Binding the catalytic subunit of molybdopterin synthase from Gammaproteobacteria posed a problem of mixed chemistry. The site combined aromatic and aliphatic side chains with exposed loop backbone and a border of arginines and glutamates, so a binder had to cover nonpolar surface while accommodating the polar groups beside it. Every structure and binding outcome described here was computed rather than measured.

The target sequence was: MFSVRIQPSPLVAADAQAWLAAAPGAGAVVLFSGLVRDEGDQVQTLTLEHYPGMSERRLRELCEQVAARWPLARVLAWHRVGVMTPAETIVLVGVAAAHRREAFEACDCLMDRVKTEVPLWKKLSGPGGDGWVEARDRDREAAARWHPPVEDKR

The starting design, a 93-residue minibinder, was: SKEREKEEYKMVLGAELLAKRGGNTEMAKELEKARKETPGLVLLKKRYAEILEKYVKKLEKDPNVDPDFLRFAKIFAEGFRKMLEEDAERARQ

A model of the two together, with the target as the first chain:
Amino acid sequence: MFSVRIQPSPLVAADAQAWLAAAPGAGAVVLFSGLVRDEGDQVQTLTLEHYPGMSERRLRELCEQVAARWPLARVLAWHRVGVMTPAETIVLVGVAAAHRREAFEACDCLMDRVKTEVPLWKKLSGPGGDGWVEARDRDREAAARWHPPVEDKR
Amino acid sequence: SKEREKEEYKMVLGAELLAKRGGNTEMAKELEKARKETPGLVLLKKRYAEILEKYVKKLEKDPNVDPDFLRFAKIFAEGFRKMLEEDAERARQ
Repeated sequence: MFSVRIQPSPLVAADAQAWLAAAPGAGAVVLFSGLVRDEGDQVQTLTLEHYPGMSERRLRELCEQVAARWPLARVLAWHRVGVMTPAETIVLVGVAAAHRREAFEACDCLMDRVKTEVPLWKKLSGPGGDGWVEARDRDREAAARWHPPVEDKR
Repeated sequence: SKEREKEEYKMVLGAELLAKRGGNTEMAKELEKARKETPGLVLLKKRYAEILEKYVKKLEKDPNVDPDFLRFAKIFAEGFRKMLEEDAERARQ
């Protein structure tokens, strides 16, 4: 029922989709992909590190809580750590359910909670070599990458 | 099980890492002292929950706190309390 991973290797969205779609009795699959944004030439890499034990535990707990709230056949949460460049996938969050309303609602809930409740440590590296991006640029890019768009929900 | 205890000890070390990355040297020192002085993982998890909860209360009163640090400290405190609840449930079986 659950596929939960934190890994340093690239995430493959096609594998996540195939696993969700194979769920018995599934009529709907929803998969969210979070990507490293291309911020022009100010940031060349994003590095994420997890807190071993706690990050994985929290991610699994969130998946279980969502599955307790909606009638789901499968729940997936795969999070990348390590060094990433723009357009690489940071996170895949997905569900399979009998009907689309539950699938959309559960996936949206899971995504929101993963963004806010899974402990991760972030560092940015810029054009000045292996040094750190200044705090102001880092704060701006963190907000742009991790905050959901401010928009009405239906 | 021994595998569960290995994973739980990673969370003990992770809490120290959280305090260090957050720049809270008092919290990091107190956690490290508890780890070095507390015998046994069950009691250590209880000590870590107590220390984390104490610092969460202090951080909630600090208007300059990094909100991500405070949020993650709360998540760690809750995580240790959940582990203790799971220990108690297993003991009743």

Two binder helices met the target. From helix 1, K10, M11, L17, L18 and R21 lay along the region around the target's Y51, P52 and G53. From helix 4, F72, I75, F76 and F80 covered a patch that included the target's M54 and P119. Each round was compared with the baseline, the best design up to that point.

## Round 1: G14V/K82E

With G14V/K82E, the binder was predicted to grip the target far worse. Binder G14, in helix 1, had grazed the target's Y51, while K82, in helix 4, had just reached the target's R57 and E61. The variant could not be placed reliably. Valine may have crowded the tyrosine, or glutamate may have been repelled by E61, but the two effects could not be separated. The starting design remained the baseline.

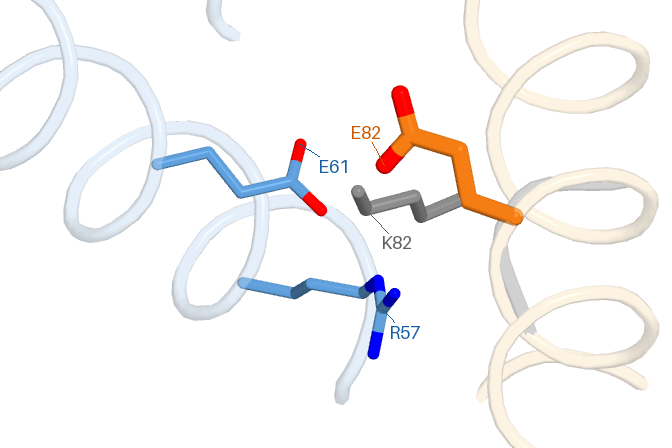
K82E near target R57 and E61, with the variant laid onto the earlier pose and the old side chain in gray, the new one in orange and target residues in blue. Throughout, dashed lines are the polar contacts of just the one model drawn; the text goes by what most predictions agree on, which may be fewer bonds.

## Round 2: L18P

The computed effect of L18P on binding was strongly negative. Binder L18 had rested against the target's Y51, and with proline there no dependable pose emerged. Proline lacks the amide hydrogen needed for helical hydrogen bonding, so it probably distorted helix 1 as well as removing the leucine contact. The swap was dropped.

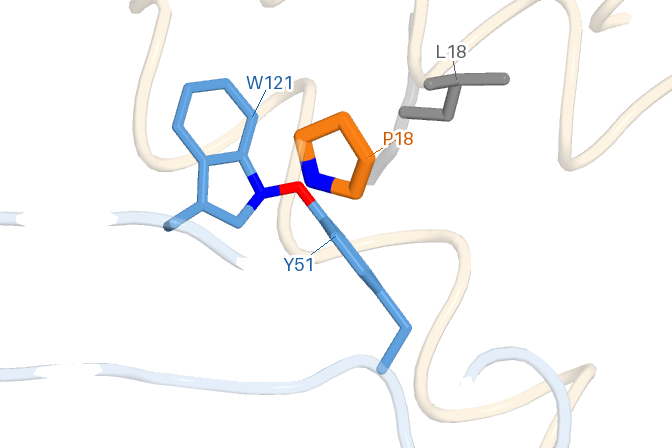
L18P beside target Y51 and W121.

## Round 3: E7N/K82R

Carrying E7N/K82R, the modelled complex appeared far less stable than the baseline. At binder position 7, in helix 1, asparagine brushed the target's G53 just as glutamate had. Binder R82 formed a salt bridge with target E61 but also approached the positive charge of target R57. That repulsion, or the loss of the charge on E7, may have outweighed the new ion pair. Neither swap was kept.

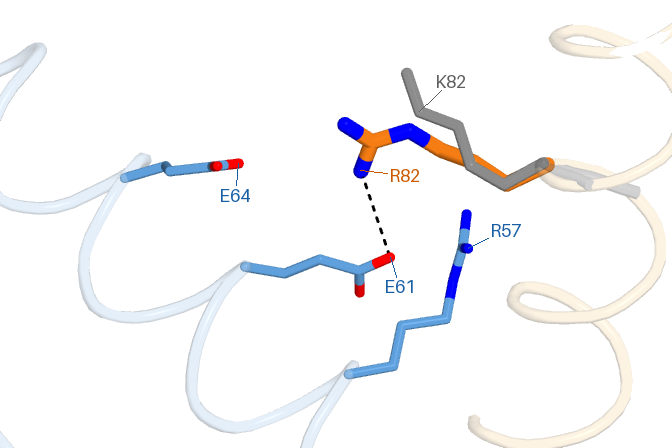
K82R with target R57, E61 and E64, the old binder laid onto the new pose.

## Round 4: I75F

I75F was predicted to be highly detrimental to binding. Binder I75, in helix 4, had nestled among the target's R58, E117 and P119, whereas the phenylalanine variant found no convincing position on the target. Both side chains are hydrophobic, which suggested that the rigid ring was too large or poorly shaped for the space. Isoleucine stayed.

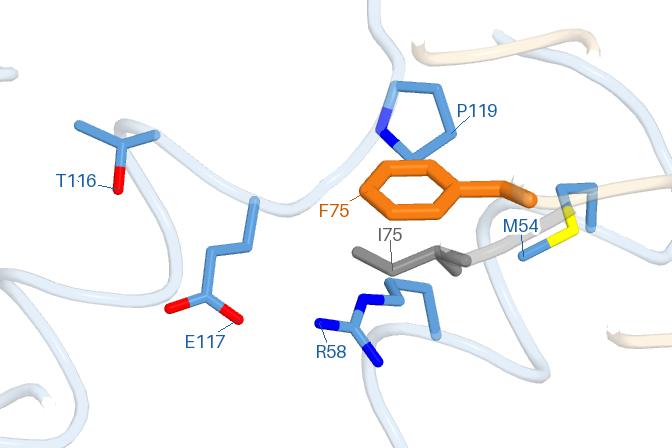
I75F among target M54, R58, T116, E117 and P119.

## Round 5: F80K

Introduced into this binder, F80K was a major setback for predicted binding. F80, in helix 4, had lain against the target's M54. Lysine made no lasting contact, and binder I75 also lost its hold on target P119. A charged side chain was presumably a poor partner for methionine and unsettled the neighbouring packing. The baseline was unchanged.

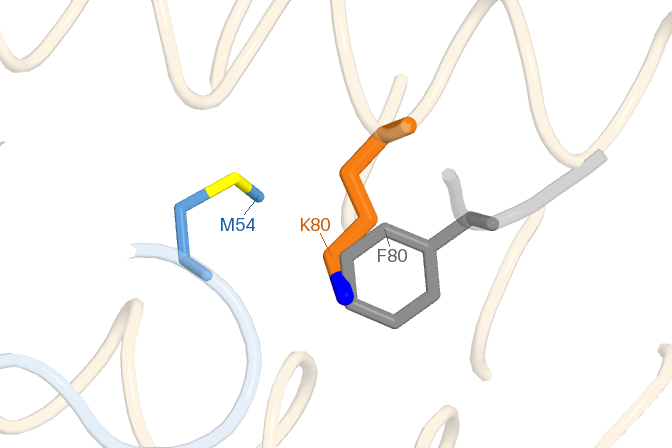
F80K next to target M54.

## Round 6: K10A/G14S

The K10A/G14S variant's affinity was estimated to be far higher than that of the baseline. In helix 1, A10 kept the contact that lysine had made with the target's P52. Where glycine had only grazed target Y51, S14 packed against it and hydrogen-bonded to the backbone of P52. Elsewhere, binder F72 gained a contact with target V118, and binder R71 came near the like-charged target R140.

A small hydroxyl satisfying exposed loop backbone offered the likeliest explanation, although neither swap was tested alone. Both were carried into the new baseline.

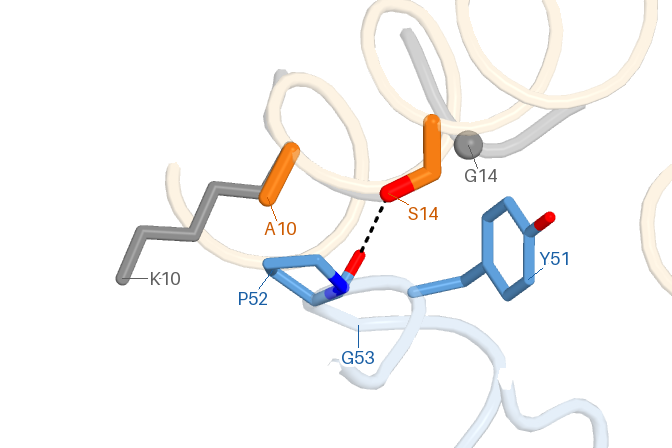
G14S and K10A along target Y51, P52 and G53.

## Round 7: L17M/L18I

With L17M/L18I, the binder was expected to hold the target less well. Both helix 1 positions still touched the target's Y51, but I18 lacked a contact with target W132 that L18 made in the new baseline. Binder R71 also ceased to lie close to target R140, which did not rescue the variant. The leucines perhaps fitted this aromatic surface better than flexible methionine and β-branched isoleucine, and both were retained.

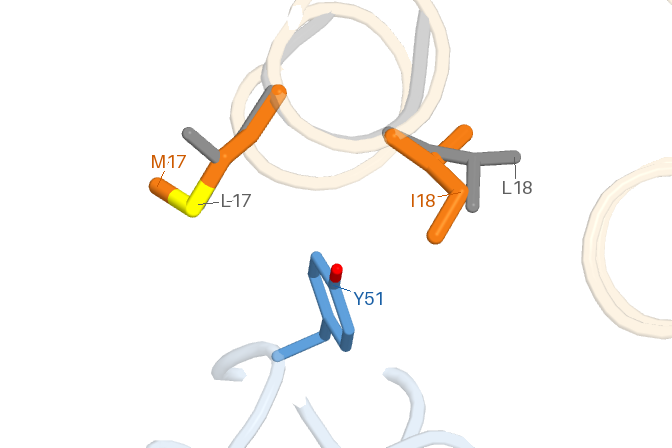
L18I and L17M around target Y51, the old binder laid onto the new pose.

## Round 8: I75K

The predicted effect of I75K on binding was sharply negative. In the baseline, binder I75 sat against the target's R58 and E117, but the lysine variant had no trustworthy pose. Although E117 might seem to invite a positive charge, the position probably depended on compact nonpolar packing, and R58 could have repelled lysine. The swap was discarded.

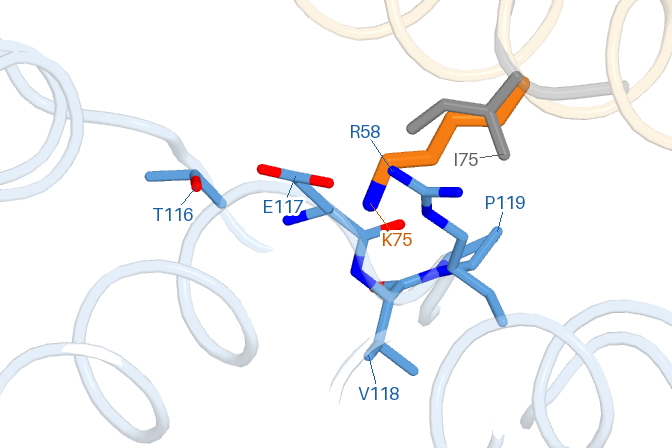
I75K with target R58, T116, E117, V118 and P119, the variant laid onto the earlier pose.

## Round 9: M11S

Carrying M11S, the computed complex appeared more stable than the baseline. Binder M11, in helix 1, had touched the target's G53, M54 and R57. Serine kept the first two contacts and added a hydrogen bond to the backbone of M54. Meanwhile, binder M83 took up packing against R57, and binder E7 settled against G53. The shorter side chain may have let the helix sit more snugly while supplying a polar partner for the backbone. M11S joined the baseline.

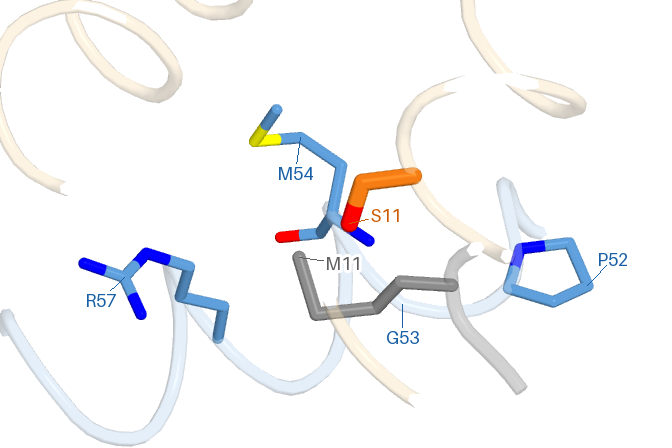
M11S facing target P52, G53, M54 and R57.

## Round 10: E8D/G40D

E8D/G40D was predicted to be neutral for binding. Binder position 8, in helix 1, and position 40, in a loop, had no persistent contact with the target before or after, consistent with their small influence. Binder M83 gained a contact with target M54 without evident benefit. The swaps were not carried forward.

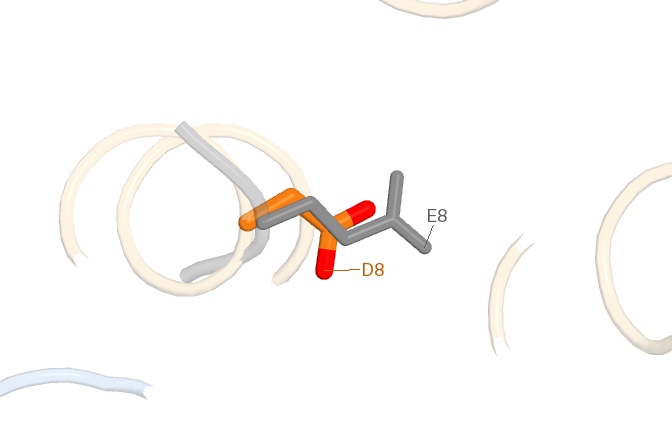
E8D, with no target residue close enough to be drawn.

## Round 11: S14T/L17E

Introduced together, S14T/L17E were a setback for modelled binding. Binder T14 preserved serine's contact with target Y51 and its hydrogen bond to the P52 backbone, and added packing against P52. Binder E17 still lay against Y51, so lost contacts did not explain the result. A carboxylate may have suited the ring less well than leucine did, or threonine's extra methyl may have strained a close fit. The baseline stood.

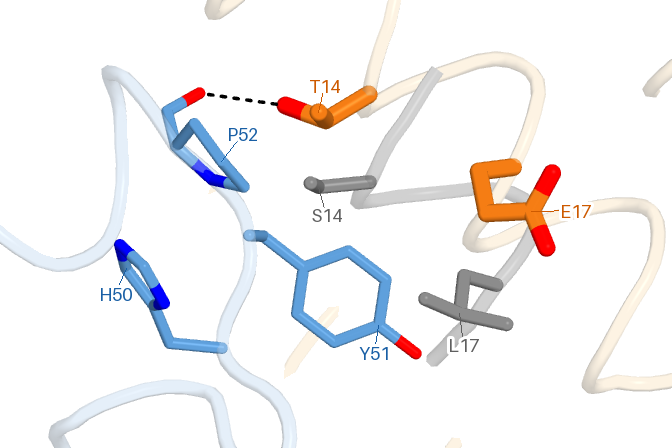
S14T and L17E beside target H50, Y51 and P52.

## Round 12: E7K/F80K

The E7K/F80K variant's affinity was estimated to be far lower than that of the baseline. Binder E7 by now formed a salt bridge with the target's R60 and packed against G53, whereas K7 lost the bridge and only skimmed the glycine. K80 again failed to replace the phenylalanine contact with target M54, and binder S11 lost its hydrogen bond to that residue's backbone. Because F80K alone had been very damaging in round 5, the cost of the charge reversal remained uncertain. Both swaps were dropped.

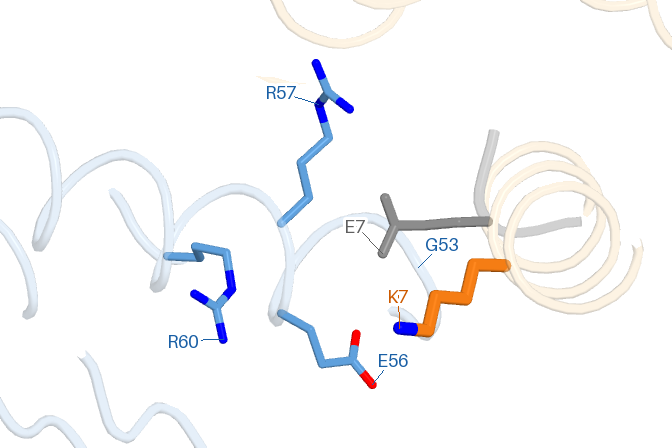
E7K near target G53, E56, R57 and R60.

## Round 13: S14L/G79F

With S14L/G79F, the binder's predicted grip was far weaker. Binder S14 had engaged the target's Y51 and P52, and G79, in helix 4, had lightly touched the target's M54 and R57. No reliable arrangement was found for the variant. Leucine could not supply serine's side-chain hydrogen bond, and both swaps added bulk where room was probably scarce, so either could have been responsible. Neither was kept.

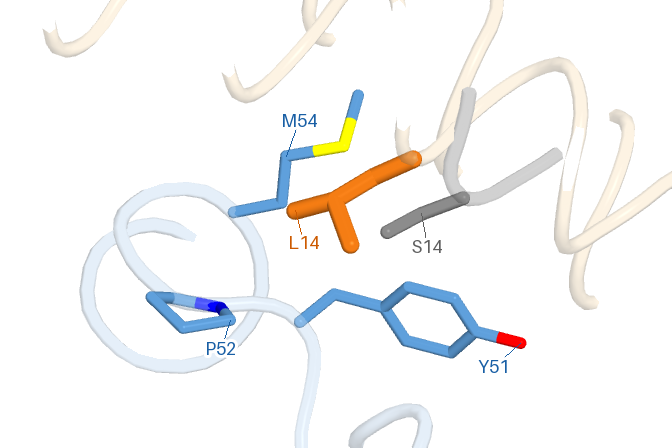
S14L with target Y51, P52 and M54.

## Round 14: I75V

Relative to the baseline, I75V was expected to be neutral for binding. Valine preserved the contacts with the target's R58, E117 and P119. Set beside the phenylalanine and lysine results, this suggested that a compact aliphatic shape mattered more than isoleucine's extra carbon. The baseline kept I75.

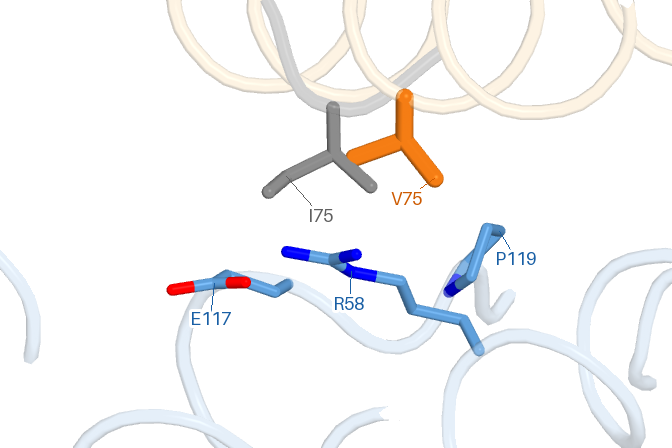
I75V among target R58, E117 and P119.

## Round 15: A10E

Introduced into this binder, A10E was a neutral change for predicted binding. A10 now made only glancing contact with the target's P52 and G53, and glutamate did the same. This tolerance hinted that S14 had supplied most of the gain in round 6, though removing lysine could also have helped. Alanine was retained.

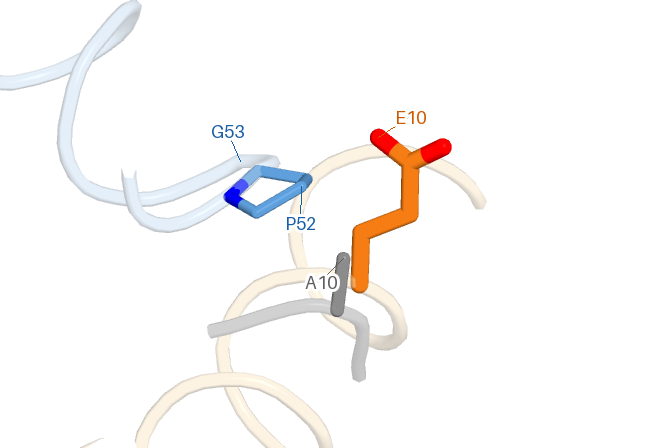
A10E beside target P52 and G53.

## The final design and the needs of the site

The best design was the baseline established in round 9, carrying K10A/M11S/G14S. It was predicted to bind far better than the start, and its interface was modelled with confidence.

Its sequence was: SKEREKEEYASVLSAELLAKRGGNTEMAKELEKARKETPGLVLLKKRYAEILEKYVKKLEKDPNVDPDFLRFAKIFAEGFRKMLEEDAERARQ

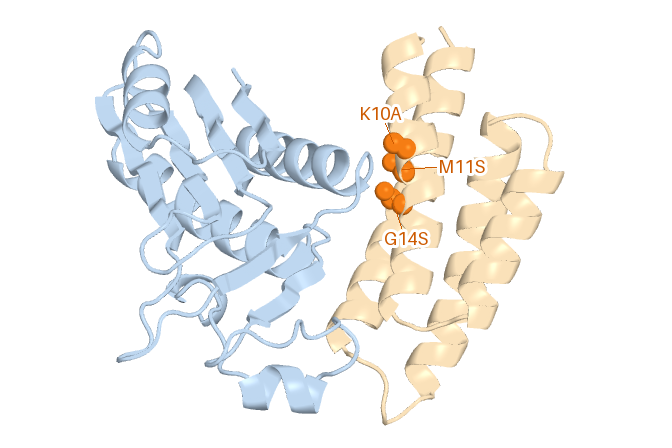
The final complex, with the target in pale blue, the binder in pale orange and the side chains that differ from the start as orange spheres.

On binder helix 1, the predictions favored small hydroxyl side chains at positions 11 and 14, where serines hydrogen-bonded to the backbone of the target's M54 and P52. Leucines were preferred at 17 and 18, against target Y51. Binder E7 paired with target R60, while position 10 accepted either alanine or glutamate.

On helix 4, they favored isoleucine or valine at 75, among the target's R58, E117 and P119, and phenylalanine over lysine at 80, against target M54. Binder F72 and F76 covered target P119, and binder R21, R71, M83 and E86 completed the interface, although none of these was varied.

The predictions argued against proline at binder position 18, an aromatic ring at 75, and lysine at 75 or 80. On the weaker evidence of paired swaps, they also discouraged bulk at 14 or 79, an acid at 17, and replacement of E7 or K82.